Client: Which surface does this nanobody cover on its target, ribosome-binding factor A from Spirochaetota (possibly just one domain of it)?

Target sequence: MPELRLKKVETLLQQEISIMINTNKVKDPRVSTLISVFRAEVSKDLNYAKIYVSGMVEEEQIEKSVHALNHAAGFIQAMLRKRLRIKKIPRLSFFQDRSIEEGFIINKKIEGLIS

Starting nanobody: QVQLVETGGGSVQAGDSLTLSCAASERTSNLVMLGWYRQVPGKEREPVAALYNLVDITNYADSVEGRFTISRDNAKNTMYLRMSSLKPEDTAVYYCAAIYRTTEDRYRAYWGQGTQVTVSS

Here is the predicted structure of the unmutated complex.
Amino acid sequence: MPELRLKKVETLLQQEISIMINTNKVKDPRVSTLISVFRAEVSKDLNYAKIYVSGMVEEEQIEKSVHALNHAAGFIQAMLRKRLRIKKIPRLSFFQDRSIEEGFIINKKIEGLIS
Amino acid sequence: QVQLVETGGGSVQAGDSLTLSCAASERTSNLVMLGWYRQVPGKEREPVAALYNLVDITNYADSVEGRFTISRDNAKNTMYLRMSSLKPEDTAVYYCAAIYRTTEDRYRAYWGQGTQVTVSS
Repeated sequence: MPELRLKKVETLLQQEISIMINTNKVKDPRVSTLISVFRAEVSKDLNYAKIYVSGMVEEEQIEKSVHALNHAAGFIQAMLRKRLRIKKIPRLSFFQDRSIEEGFIINKKIEGLIS
Repeated sequence: QVQLVETGGGSVQAGDSLTLSCAASERTSNLVMLGWYRQVPGKEREPVAALYNLVDITNYADSVEGRFTISRDNAKNTMYLRMSSLKPEDTAVYYCAAIYRTTEDRYRAYWGQGTQVTVSS
């Protein structure tokens, strides 16, 4: 089933890229080790993957990390190729995952900053 | 609706240890990330520690390197922050936070009310 293979590749990318970030294998100080991959979307032909990252850091820090991760995308792809036994590692693009809604108690200060 | 409650804050002297607890009101298998933040009055809230649930990896801010340890007890639905070798600059209100998946591509973040930690020189 092609969809089951895509889901397996998406999960594998989510796991392995998060490990690289969290264990500081992407050696760029702009990449916070306090973010992780929240979702991966792989194209049906396995040529491209969208990697959505987020974490409990300020939005500006996530943006800086995404910029640096895109700059390192080729390095990350090469590292994945060495670590994984799948025939094709997709080309990676990184995005901030903006789908986190606040469940509240402390949000009053954060909401004041948005004005 | 998840509620997070921090306990364990207090006043200690430099060099002491303290363990914070964060109890969640409900169990959920949809946990994505757990973390601790702190805020000094007049400054922005800063991350201290995070645990990424999918691969059970923990990470820390540079300022607490080697001194703080995040952990959890899934049976009690509780997260901990063990703080050792405390310094006056660790004085802050400490907040726990959790991010849960609500749908395949949507998430919700919850915060506790905070617990004060004061470290005297």

Consultant: It covers a helix face around target Q15, I19 and N22, strand residues around F38, and loops containing M56 and S99 to G103. Numbering is sequential along each chain, not an antibody scheme. All structures and binding effects here are computed rather than measured, and may be mistaken.

Client: What does L34V do in the binder's CDR1?

Consultant: Predicted binding is reduced. Leucine grazes target M56, while the shorter valine makes no lasting contact. So small a loss hardly explains the result; leucine may also support the nanobody's own fold.

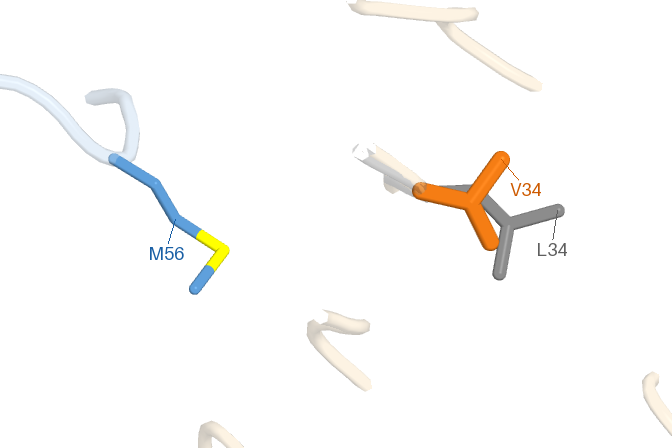
L34V near target M56, with the old side chain gray, the new one orange and target residues blue. The close-ups each come from a single predicted structure, whose polar contacts are dashed; the text counts only contacts that most of the models share.

Client: And M33N+D105Q, in CDR1 and CDR3?

Consultant: That design scores below the start. Methionine lies against target F38, G55 and M56, whereas asparagine only brushes S36 and F38. Glutamine keeps the backbone hydrogen bond to target S99 but loses R39. Putting a polar group on a greasy patch is a plausible cost, though either replacement could be responsible.

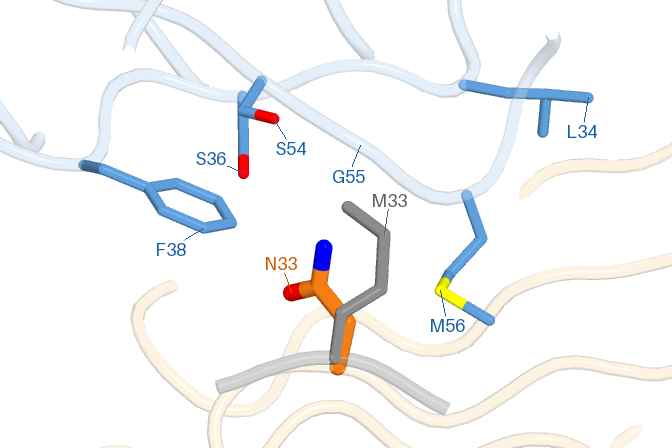
M33N among target S36, F38, G55 and M56.

Client: What about R101T in CDR3?

Consultant: It reduces predicted binding. Arginine only skims target Q14 and F38, and threonine loses even that. Binder D105 also leaves target R39, and binder Y107 leaves S99, suggesting that arginine helps shape the loop.

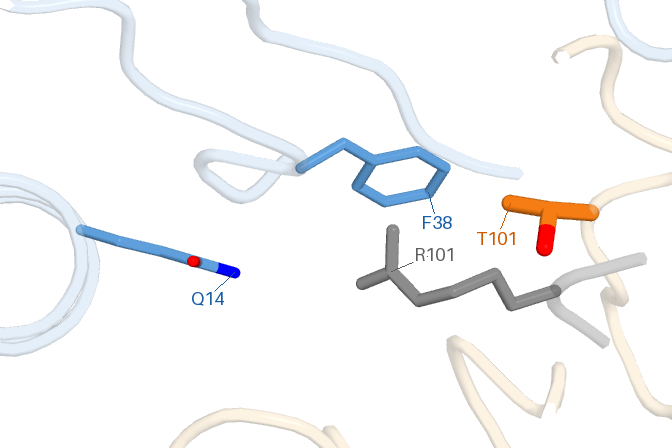
R101T near target Q14 and F38.

Client: How does L34T fare?

Consultant: It scores below the start, which remains the current lead. Like valine, threonine loses the light touch on target M56, although binder Y52 gains a hydrogen bond to target T33's backbone. Short, beta-branched side chains seem a poor substitute for this leucine.

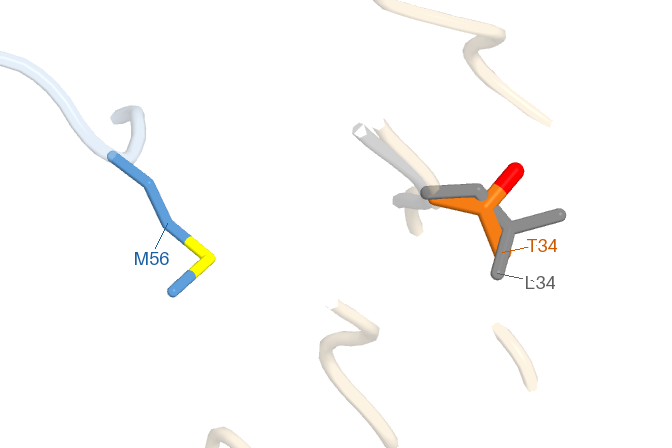
L34T near target M56.

Client: What happens with Y52N in CDR2?

Consultant: Predicted binding is improved, making this the current lead. Tyrosine hydrogen-bonds to target Q14, S18 and the V37 backbone. Asparagine instead bonds to target N22 and S36. Its compact amide can both donate and accept hydrogen bonds, and may fit between helix and strand better than a bulky ring.

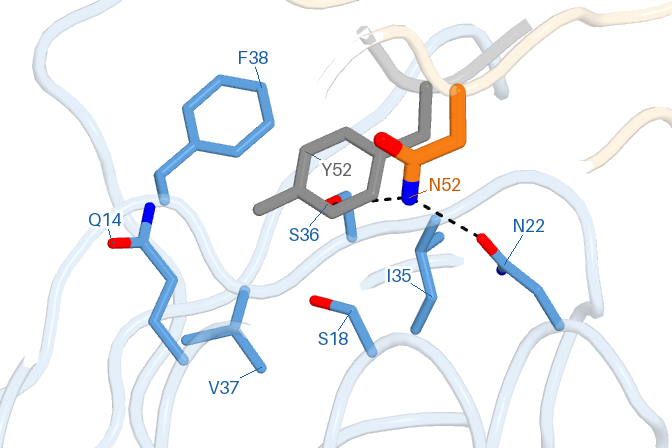
Y52N among target Q14, S18, N22, S36 and V37.

Client: On that design, what does V32Y+E104Q do?

Consultant: Predicted binding is essentially unchanged, so neither is kept. In CDR1, tyrosine retains valine's contact with target F38 and adds hydrogen bonds to Q14, S36 and the V37 backbone. In CDR3, glutamine forfeits the salt bridge to target K7, and binder R106 loses its bridge to E101. Gains and losses may cancel.

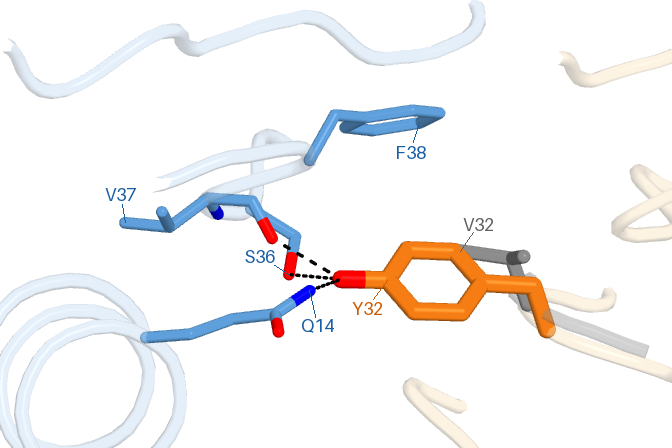
V32Y beside target Q14, S36, V37 and F38.

Client: And V55I+N59L, both in CDR2?

Consultant: The pair scores far below the current lead. Isoleucine adds target S18 to valine's contacts with Q15 and I19. Leucine rests against target N22 and L34 but cannot make asparagine's hydrogen bonds to the N22 and T33 backbone. Leaving those polar groups unpaired may be costly, but crowding by isoleucine is also possible.

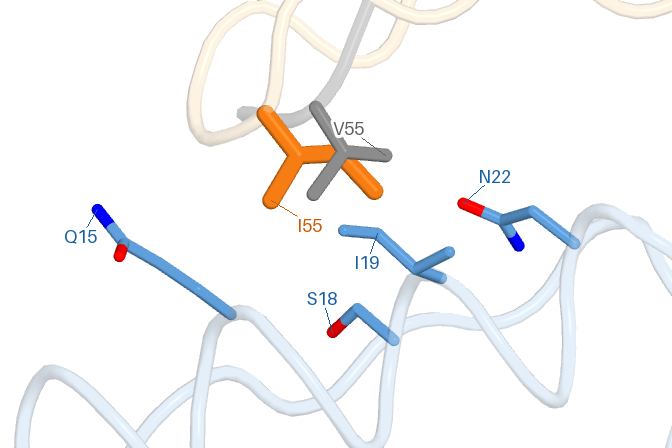
V55I against target Q15, S18, I19 and N22.

Client: How about N59Q+I99V?

Consultant: Predicted binding is sharply reduced. The longer glutamine keeps the bond to target N22's backbone but loses the one to T33. In CDR3, valine still meets target F38 and M56 but no longer reaches G55, and binder M33 loses F38. Either change might loosen a close fit.

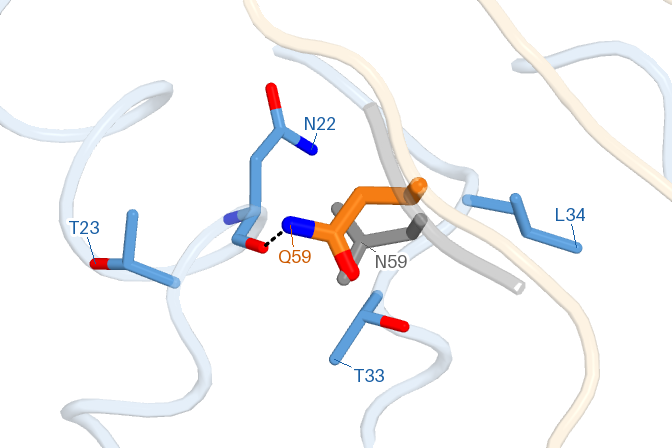
N59Q beside target N22, T23, T33 and L34.

Client: What comes of A109G in CDR3?

Consultant: It scores level with the current lead and is not adopted. Alanine's backbone hydrogen-bonds to target E101 and G103, while the more flexible glycine just grazes I100 and F104. That pairing appears dispensable here.

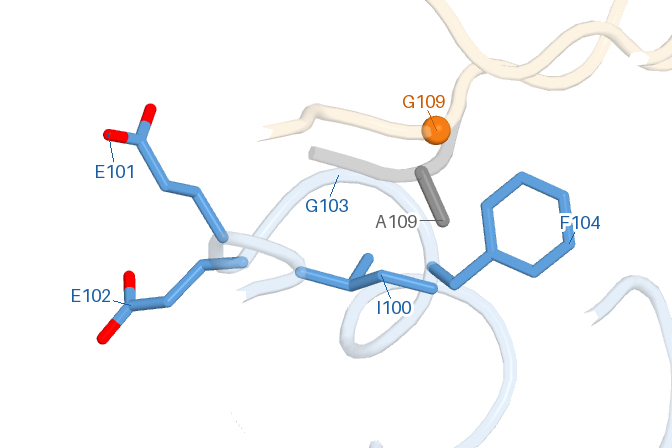
A109G along the target loop from I100 to F104.

Client: And M33P?

Consultant: It greatly reduces predicted binding. Proline keeps target F38 but loses M56, while binder V32 leaves F38 and binder I99 leaves G55. Proline lacks methionine's reach and constrains the backbone, which probably disturbs this hydrophobic cluster.

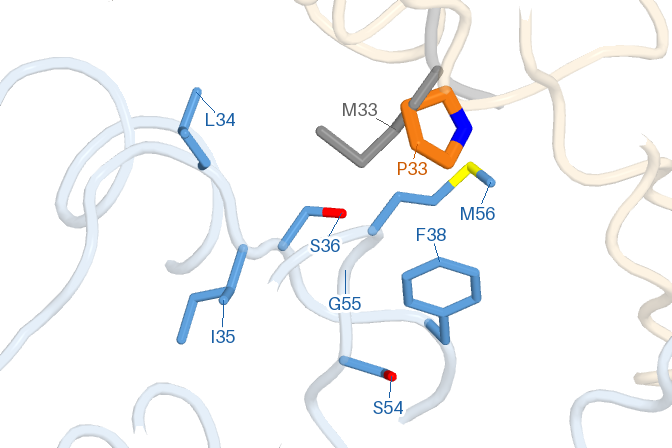
M33P near target F38, G55 and M56.

Client: What does N52S do?

Consultant: This design falls far below the current lead in the predictions. Asparagine's hydrogen bonds to target N22 and S36 dwindle to faint contacts. Serine is probably too short to span them, so being small and polar is not enough.

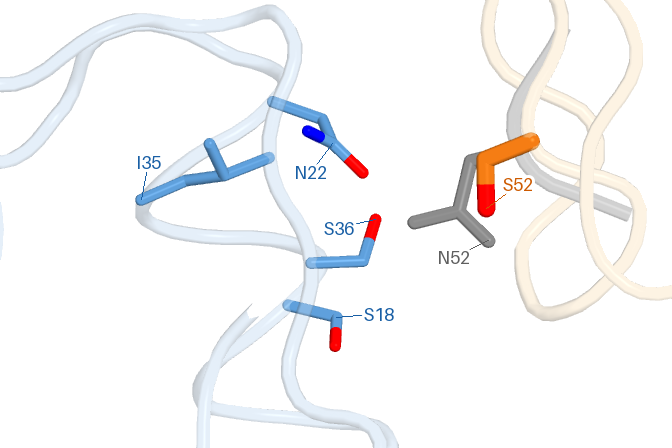
N52S between target N22 and S36.

Client: What about Y107L in CDR3?

Consultant: It improves predicted binding and becomes the current lead. Leucine loses tyrosine's hydrogen bond to target F38's backbone, keeps the contacts with F38 and I100, and pairs its backbone with S99 as well as E101. Framework Y37 gains target F104 and I106, and framework R45 also gains I106. The smaller side chain may let this target stretch settle against the nanobody.

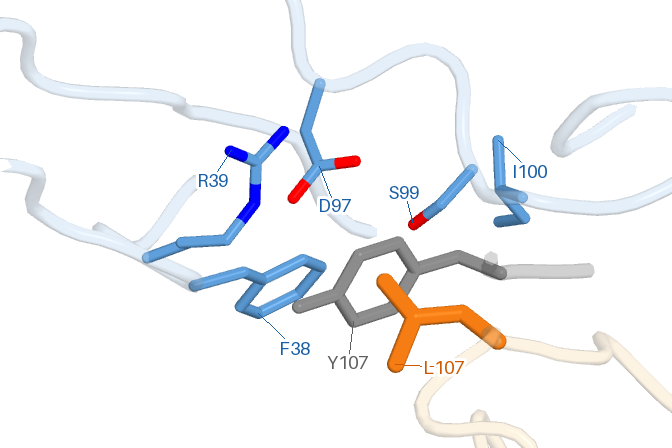
Y107L beside target F38, S99 and I100.

Client: And T102L+L107R, both in CDR3?

Consultant: Together they score above the current lead and take its place. Threonine has no lasting contact, and the leucine replacing it just brushes target E101. Arginine preserves the F38 and I100 contacts and the backbone pairing, and adds a hydrogen bond to target S99. Its long aliphatic stem and polar tip plausibly suit this mixed surface, but the credit cannot be divided between the replacements.

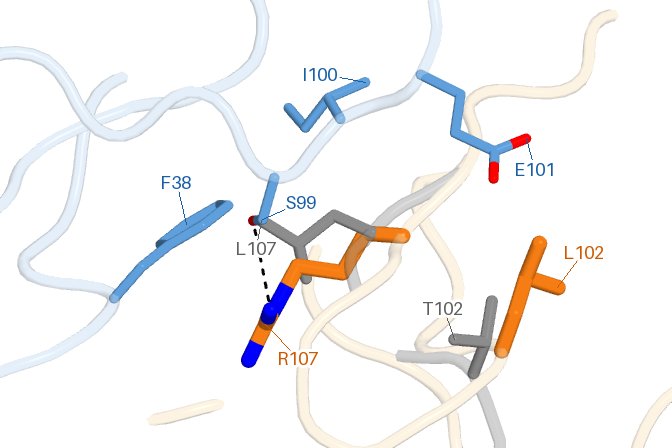
L107R and T102L with target F38, S99, I100 and E101.

Client: How does A50Q in CDR2 do?

Consultant: Predicted binding is markedly reduced. Alanine scarcely meets target L34; glutamine presses against it and hydrogen-bonds to its backbone. However, binder N52, I57 and I99 lose close contact with target N22, T23 and G55, respectively. The extra bulk probably pushes the surfaces apart.

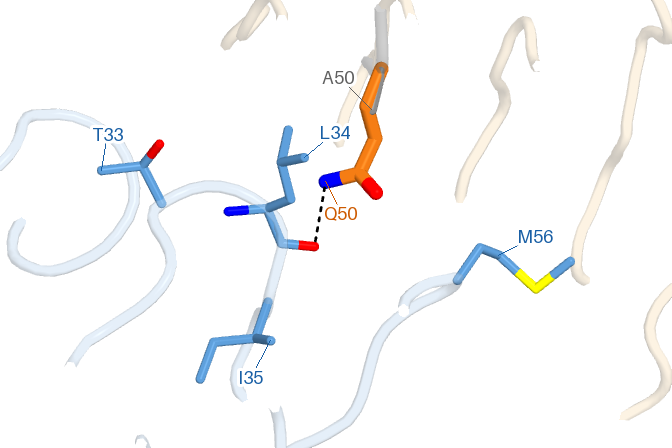
A50Q near target T33, L34 and I35, with the old binder laid onto the new pose.

Client: What about I57F, also in CDR2?

Consultant: Predicted binding is about the same, and isoleucine stays. Phenylalanine keeps target N22 and T23 but loses I19. This spot on the helix seems to accept a larger hydrophobic group without rewarding it.

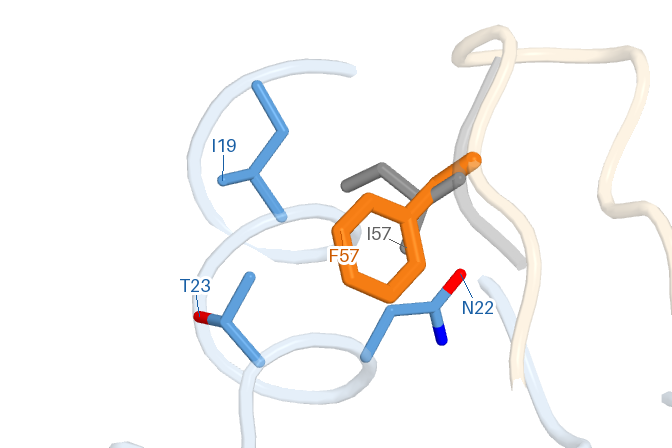
I57F against target I19, N22 and T23.

Client: And R106W in CDR3?

Consultant: It scores far below the current lead. Tryptophan trades the salt bridge with target E101 for contacts with E102, G103 and I106, while framework Y37 loses target F104 and I106. The ring may disrupt that framework patch as well as removing a positive charge beside acidic residues.

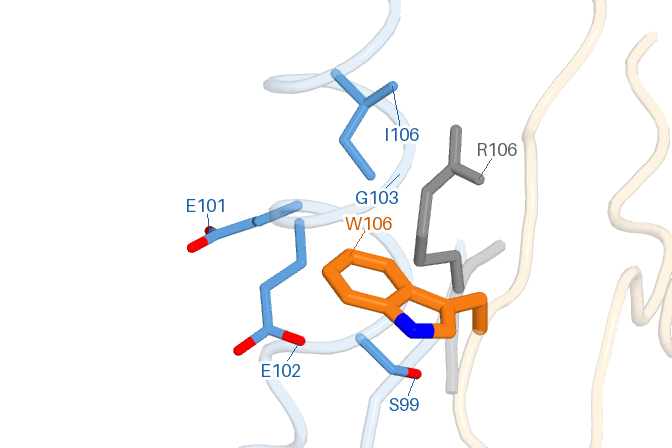
R106W near target E101, E102, G103 and I106.

Client: What does I57P+R106Y give?

Consultant: A large reduction in predicted binding, with no reliable placement of the nanobody, so new contacts cannot be read. Proline replaces a side chain lying on target I19, N22 and T23, and tyrosine removes the charge paired with E101. Either could be responsible.

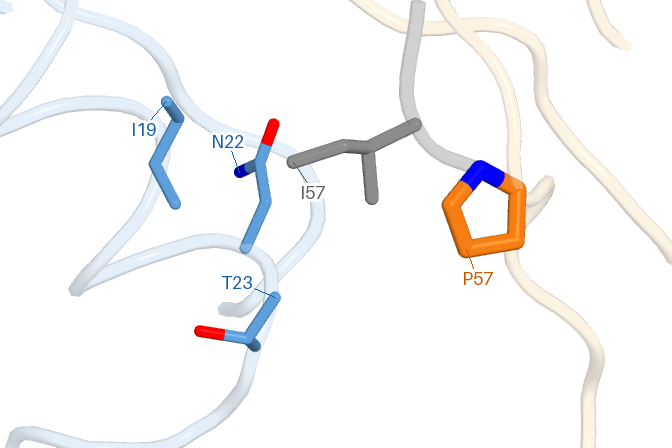
I57P near target I19, N22 and T23, with the variant laid onto the earlier design's pose.

Client: Which design is best overall?

Consultant: The one carrying Y52N+T102L+Y107R. Its predicted binding is greatly improved over the start, and its interface is modelled with confidence.

Final nanobody: QVQLVETGGGSVQAGDSLTLSCAASERTSNLVMLGWYRQVPGKEREPVAALNNLVDITNYADSVEGRFTISRDNAKNTMYLRMSSLKPEDTAVYYCAAIYRLTEDRRRAYWGQGTQVTVSS

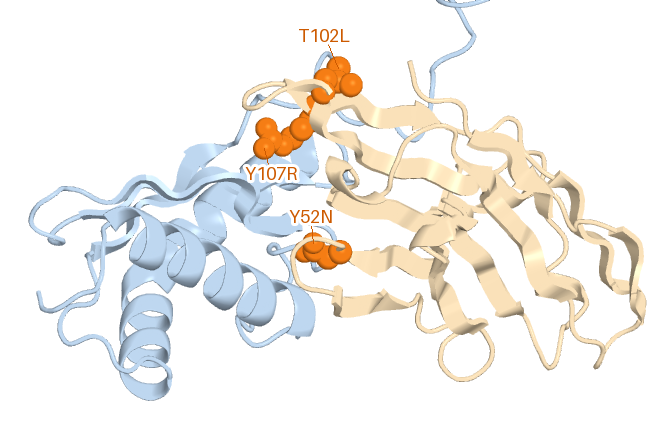
The final complex, with the target pale blue, the binder pale orange and side chains differing from the start as orange spheres.

Client: So what does this target want from a binder?

Consultant: The predictions favor hydrophobic cover for target F38, G55 and M56, supplied by binder V32, M33 and I99, and for target F104 and I106, supplied largely by framework Y37 and W111. Along the target helix, they favor nonpolar side chains at binder 55 and 57, asparagine at 52 to link target N22 and S36, and probably asparagine at 59 to bond with the target backbone.

In CDR3, they favor leucine or arginine over tyrosine at 107, with backbone pairing to target S99 and E101; arginine's advantage appears only together with L102. They also favor keeping binder R106 facing target E101, and retaining binder L34 and R101 despite their sparse contacts.

They disfavor proline at binder 33, added bulk at 50, serine at 52 and aromatic rings at 106. New hydrogen bonds alone do not ensure better predicted binding, especially when neighboring contacts are lost.